# Minibinder mutations against a HicB family protein

The target is a HicB family protein from Bacteroidota, possibly a single domain of it.

Target sequence: MNTLTYKGYIGSVNFSEKDNVFFGKIEGINGLVNFEGESVKELTAAFHEAVDDYLAYCEEEGIKPLKSFSGSLNVRISPEIHSRIALLAKQAGVSINAFIKQALEKQIASML

Starting binder: GRRLLEEVEVDRSDLESVLRRIFRKLGVRSFRQVEKDGVIYVKANKRNGKKVSFAAVFDPDGRLRVFEVEQ

The predicted pose of the binder on its target:
Amino acid sequence: MNTLTYKGYIGSVNFSEKDNVFFGKIEGINGLVNFEGESVKELTAAFHEAVDDYLAYCEEEGIKPLKSFSGSLNVRISPEIHSRIALLAKQAGVSINAFIKQALEKQIASML
Amino acid sequence: GRRLLEEVEVDRSDLESVLRRIFRKLGVRSFRQVEKDGVIYVKANKRNGKKVSFAAVFDPDGRLRVFEVEQ
Repeated sequence: MNTLTYKGYIGSVNFSEKDNVFFGKIEGINGLVNFEGESVKELTAAFHEAVDDYLAYCEEEGIKPLKSFSGSLNVRISPEIHSRIALLAKQAGVSINAFIKQALEKQIASML
Repeated sequence: GRRLLEEVEVDRSDLESVLRRIFRKLGVRSFRQVEKDGVIYVKANKRNGKKVSFAAVFDPDGRLRVFEVEQ
């Protein structure tokens, strides 16, 4: 995955062959913020502009700005999975959150 | 005021790419959007440094209309 980083925000980088342009979105925030450019320089400038604009918007509206990939997320799982991880976490002496975190870390390591 | 800039037929799956293309033709290099009550409100930054606002309405029949909005 190709990305840009600025002030703690991550922007995706994509190429549109049809439109012959680079484009991206700010990842992991509330709302949809897009930027584009026909060169690396222009794309980077557009990304910086988009981040600064988002921060200014948040300040004006009194909204706490979210950061890309805060480390917090919401997932929906089946009641069966929920009950199983609750029991397994209890057996292992850890919180459900710690159990899920360890499971995710293990899965990630197995795929590297 | 509000002035109609574009009216096109678009499949919902192409909506994002079509909006990017429309705004690119209008000189936009970045924009922020939020949807409320079926209307997509857009604050955009043009390459020339100017800021503009748009509103986009996507009808159930697949018609997309884009308006320029006075700030």

Every structure and outcome here reflects how a prediction model sees the interface, and none comes from an experiment.

## R20Y+R24K

Both mutations fall in the binder's first helix, where R20 rests on target F23 and R24 forms salt bridges with target D19 and E36. This candidate is predicted to bind far less tightly than the starting design, which remains the baseline.

No reliable bound arrangement emerges, so there are no new contacts to read. Lysine keeps the positive charge, which suggests that arginine's shape or reach matters at one or both positions.

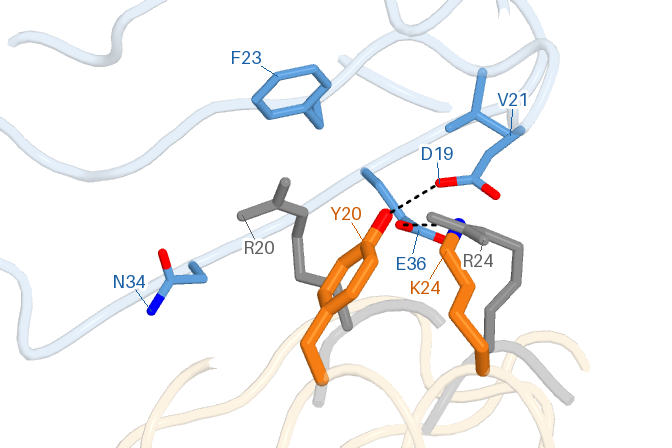
R20Y and R24K near target D19, F23 and E36, with old side chains gray, new ones orange and target residues blue. Each close-up shows one of several predicted models, with close polar atoms joined by dashes; the text counts only contacts that most of the models share.

## E16R+R29Q

Binder E16, in the first helix, pairs with target K25. Binder R29, in the second strand, makes a backbone hydrogen bond to target E36, lies against A46 and pairs with E49. Predicted binding trails the baseline, and the candidate is dropped.

R16 only grazes target N30, G31 and N34. Q29 keeps the backbone bond and the A46 contact but loses the E49 salt bridge. Each mutation removes a favorable charge pair, a likely cost.

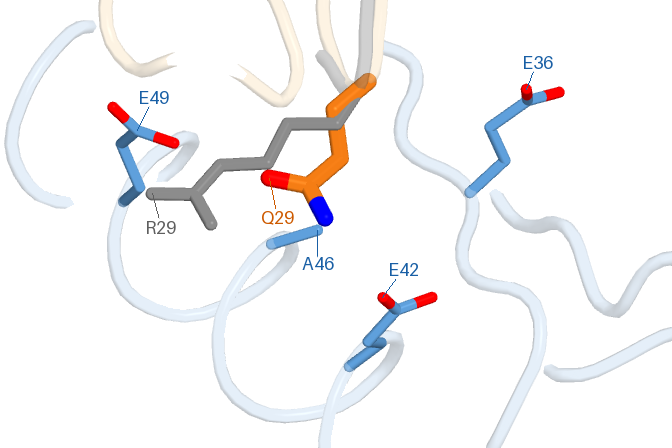
R29Q beside target E36, E42, A46 and E49.

## S30Y+E70L

Binder S30, in the second strand, touches target F35 and hydrogen-bonds to E49. Binder E70, in the last strand, has no lasting target contact. In a word, the prediction is better, and both mutations enter the baseline.

Y30 spreads across target F35, E49, A50 and D53, while L70 stays off the interface. The ring plausibly covers a patch between the target's strand and helix that serine is too small to fill, though L70 could contribute indirectly. Elsewhere, binder R24 gains a contact with target V21, and binder V34 and K36 reach target Y57 and E61, respectively.

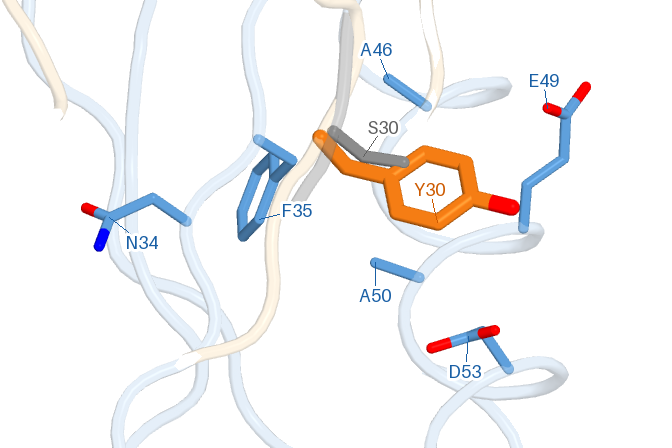
S30Y among target F35, E49, A50 and D53.

## R20F+R24Y

Binder R20 lies on target F23, while binder R24 touches target V21 and pairs with D19 and E36. The candidate is predicted to bind less tightly than the baseline and is set aside.

F20 contacts target V21, F23 and E36, and Y24 still reaches D19, V21 and E36, but the salt bridges are gone. Aromatic packing seems a poor substitute for positive charge beside these acidic residues.

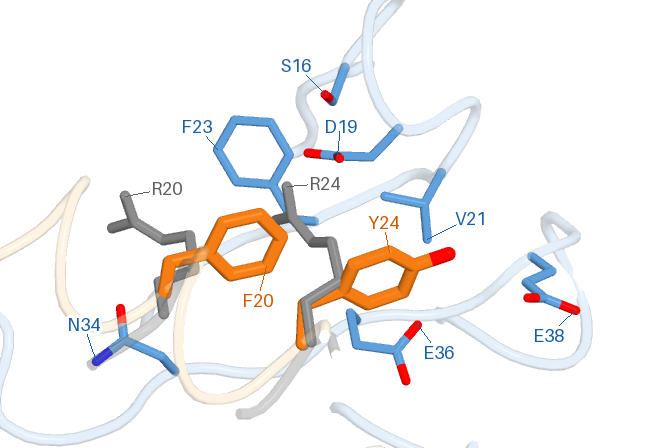
R20F and R24Y near target D19, V21, F23 and E36.

## E16L+V34W

In the baseline, binder E16 pairs with target K25, touches L32 and hydrogen-bonds to N34. Binder V34, in the second strand, meets target Y57. Modelled binding falls short of the baseline, so neither mutation is kept.

L16 merely brushes target N34, and W34 finds no stable partner despite its size. The cost could come from the lost polar contacts, a poorly fitting tryptophan, or both.

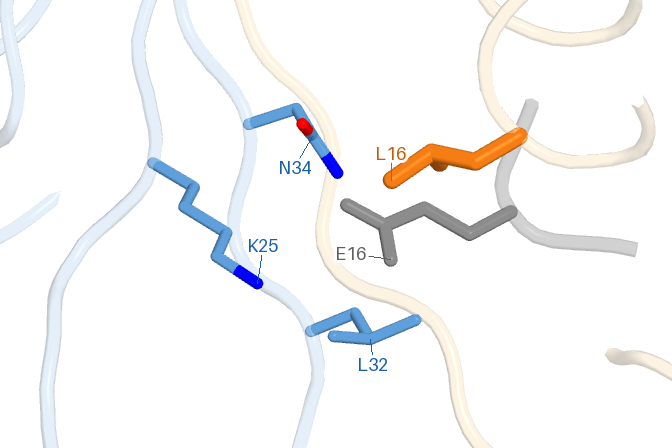
E16L near target K25, L32 and N34.

## E16D+Y30R

This candidate shortens binder E16, the partner of target K25, L32 and N34, and replaces binder Y30, which covers target F35, E49, A50 and D53. The prediction, in short, is much worse, and the baseline stands.

D16 retains only the K25 salt bridge. R30 touches target F35, E49 and A50 and forms salt bridges with E49 and D53. Those pairs look attractive, but this partly nonpolar patch may suit a ring better than a flexible, charged side chain. D16 may share the blame.

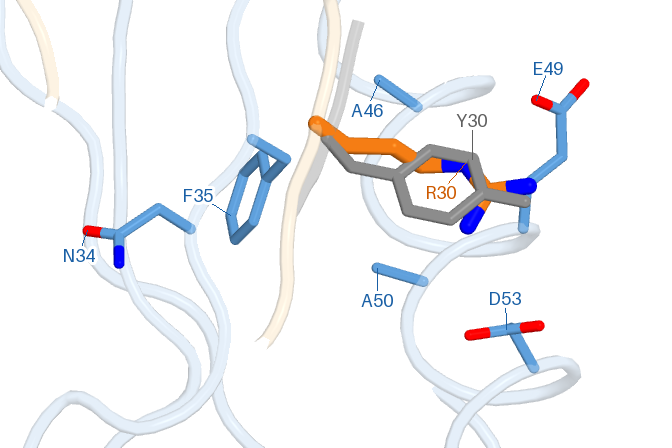
Y30R among target F35, E49, A50 and D53.

## Y30S+V34L

Binder Y30, lying across target F35 and the neighboring helix, returns to serine, and binder V34, against target Y57, becomes leucine. This candidate is expected to bind more weakly than the baseline and is not carried forward.

S30 goes back to touching target F35 and hydrogen-bonding to E49, leaving A50 and D53 behind. L34 has no persistent target contact. Because binder L70 is still present, the result supports tyrosine as the source of the earlier gain, although V34L clouds the comparison.

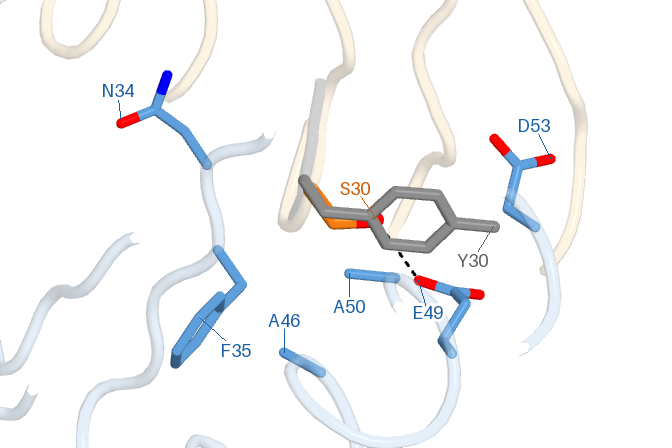
Y30S near target F35, E49, A50 and D53.

## E16L+Y30H

Binder E16 again gives up its charge beside target K25, and binder Y30, on target F35, E49, A50 and D53, takes a smaller ring. Predicted binding resembles that of the baseline, which stays in place.

H30 keeps F35, E49 and A50, and L16 settles against target N34. New links form from binder R20 to target E36 and from binder N45 to target D53. Histidine appears to do much of tyrosine's job. The K25 salt bridge is dispensable here, hinting that V34W contributes to the loss with E16L+V34W.

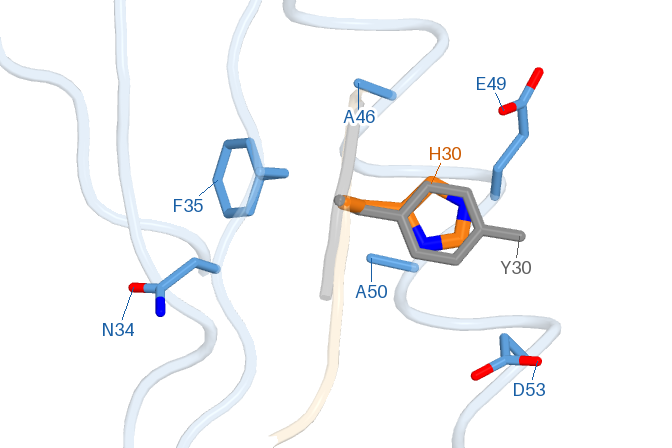
Y30H beside target F35, E49 and A50.

## R20Y+K43Y

Binder R20 sits on target F23, and binder K43, in the third strand, pairs with target D53. The computed verdict is far worse, so both mutations are discarded.

Y20 still touches F23, whereas Y43 makes no consistent target contact. The K43 salt bridge also disappears in E16L+Y30H without a net penalty, so the contacts do not explain so large a drop. Suspicion falls on removing R20, which this candidate shares with other losing ones.

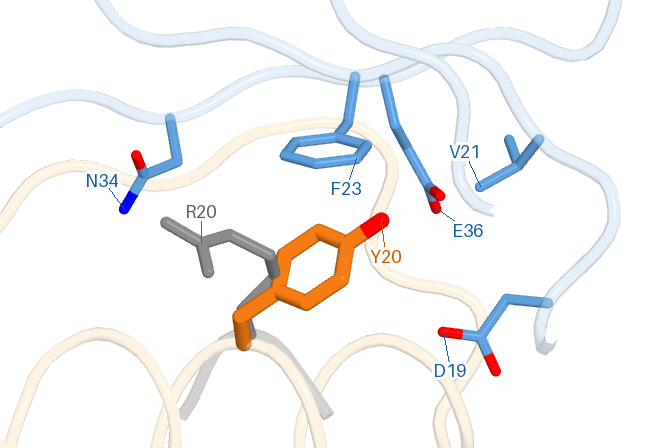
R20Y near target V21, F23, N34 and E36.

## R29I+V34T

Binder R29 bonds to the backbone of target E36, touches A46 and pairs with E49, while binder V34 contacts target Y57. The candidate is predicted to hold the target less tightly than the baseline, which is retained.

T34 preserves the Y57 contact, but I29 keeps only the backbone bond. As with glutamine, strand pairing survives while the E49 salt bridge does not, suggesting that position 29 benefits from a long, positive side chain.

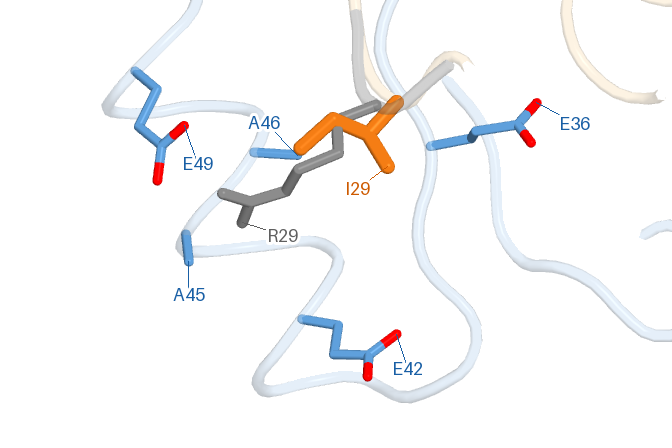
R29I near target E36, A46 and E49.

## R20F+R24M

The mutations replace binder R20, on target F23, and binder R24, which touches target V21 and pairs with D19 and E36. Expected binding lags far behind the baseline, and the candidate is dropped.

F20 meets target F23 and E36, and M24 touches D19 and V21 without salt bridges. Binder R21 and R47 pick up pairs with target D19 and E36, respectively, but apparently cannot compensate. With F20 common to both candidates, methionine seems to serve position 24 even less well than tyrosine.

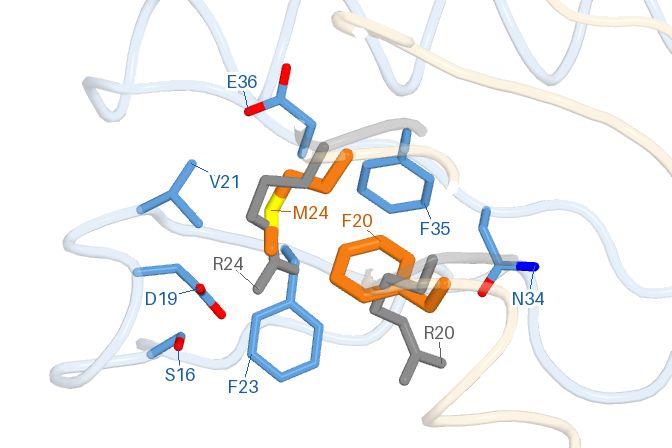
R20F and R24M near target D19, V21, F23 and E36.

## R29L+F31V

Binder R29 and F31 hold the second strand to the target through backbone hydrogen bonds with E36 and N34, respectively. R29 also contacts target A46 and E49, and F31 leans on N34. Put briefly, the forecast is far worse, and the baseline is unchanged.

The model cannot place this binder with confidence. Glutamine and isoleucine at position 29 still allow docking, so losing the F31 ring may be the more disruptive change, though neither mutation is tested alone.

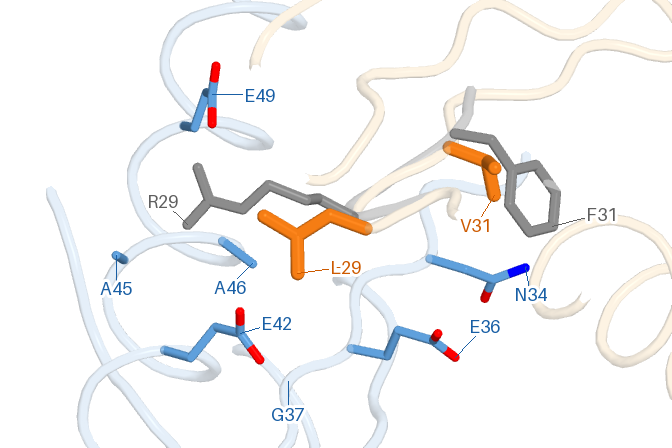
R29L and F31V near target N34, E36, A46 and E49.

## V28W+F31H

Binder V28, in the loop before the second strand, only skims target E36. Binder F31 lies against target N34 and bonds to its backbone. This candidate is expected to bind much more weakly than the baseline and is not kept.

Again, no dependable complex is predicted. Phenylalanine may help position the pairing strand in a way that a smaller, polar ring cannot, or tryptophan may crowd the loop.

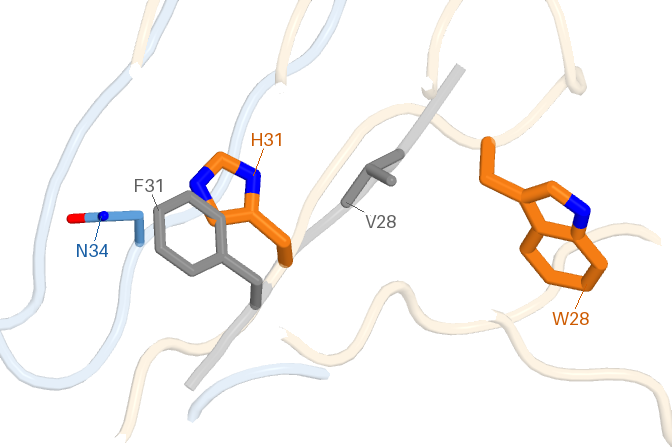
V28W and F31H, with target N34.

## S17A+L19F

Binder S17 and L19 are in the first helix, and neither has a sustained target contact. Predicted binding surpasses the baseline, and this candidate takes its place.

A17 and F19 also stay off the target, so contacts do not explain the gain. Alanine favors helices, and phenylalanine might improve the binder's internal packing. The links from binder V34 to target Y57 and binder K36 to target E61 vanish, suggesting that neither is essential.

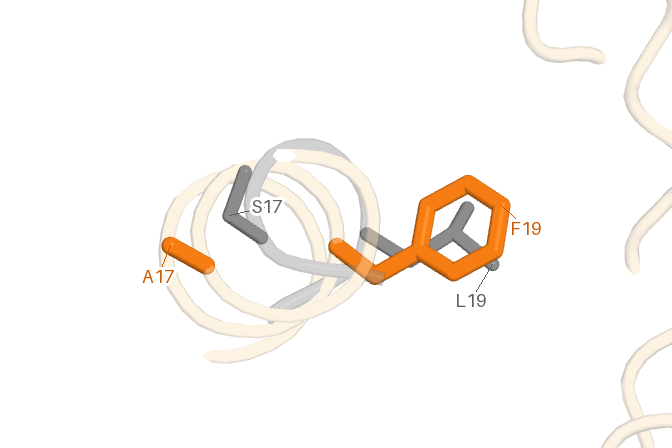
S17A and L19F, with no target residue close enough to be drawn.

## R2L+Y41H

Binder R2, in the first strand, and Y41, in the third, have no regular contact with the target. In a word, the prediction is neutral, and the baseline keeps R2 and Y41.

Neither replacement engages the target, which probably explains the tolerance. Binder R32 gains a contact with target Y54 and binder R47 a salt bridge with target E36, without evident benefit.

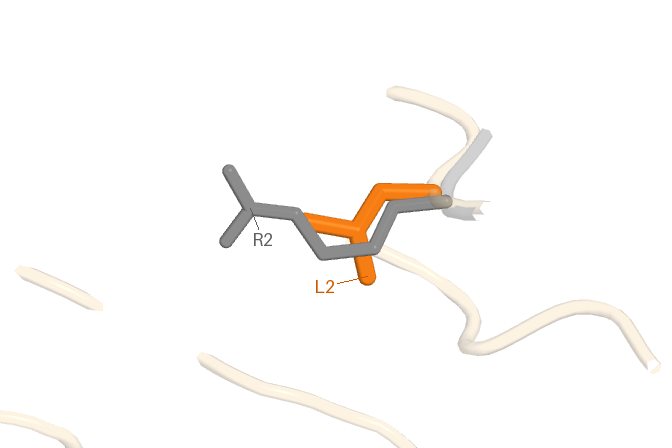
R2L, with no target residue close enough to be drawn.

## L5I+R21D

Binder L5 lies in the first strand and R21 in the first helix, and neither holds a target contact in the baseline. The candidate is predicted to bind about as tightly as the baseline and is not adopted.

I5 remains off the interface. D21 puts a negative charge near target D19 with no clear penalty, perhaps because this peripheral position is exposed to water.

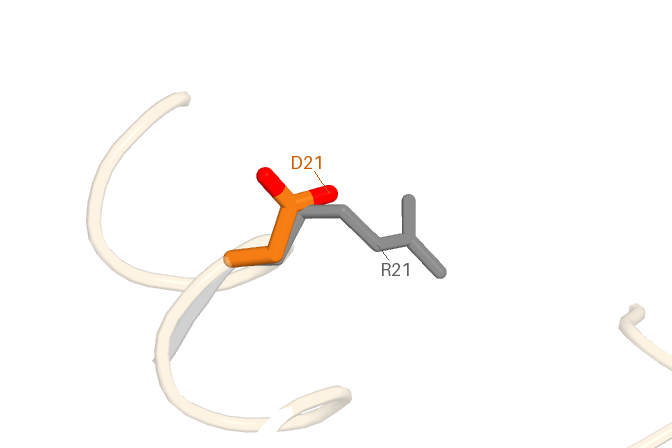
R21D, with no target residue close enough to be drawn.

## The final design

The best design carries S17A, L19F, S30Y and E70L. It has a confidently modelled interface and is predicted to bind better than the start.

Final binder: GRRLLEEVEVDRSDLEAVFRRIFRKLGVRYFRQVEKDGVIYVKANKRNGKKVSFAAVFDPDGRLRVFEVLQ

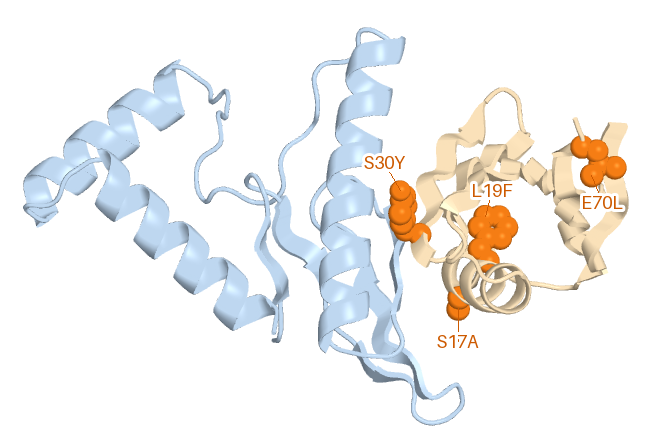
The final complex, with the target pale blue, the binder pale orange and the side chains that differ from the start as orange spheres.

## What the predictions favor

The predictions favor a binder strand that pairs with the target's backbone, joining binder R29, F31 and Q33 to target E36, N34 and L32. Along it, position 30 prefers a ring over target F35, E49 and A50: tyrosine appears in the best design, and histidine seems tolerated. Position 31 is best left as phenylalanine.

The acidic surroundings favor arginine at binder position 24, facing target D19 and E36, and at 29, facing E49. Binder R20, on target F23, also looks worth keeping. Binder R32 and R47 pair with target D53 and E42, respectively, but are untested. Binder E16 complements target K25, though it appears more negotiable. Away from the interface, A17 and F19 are favored together.

The changes to avoid are aromatics at binder position 20, loss of R24 or R29, replacement of F31, serine or arginine at 30, and probably larger side chains at 34. Since every candidate combines mutations, each of these single-position preferences is an inference.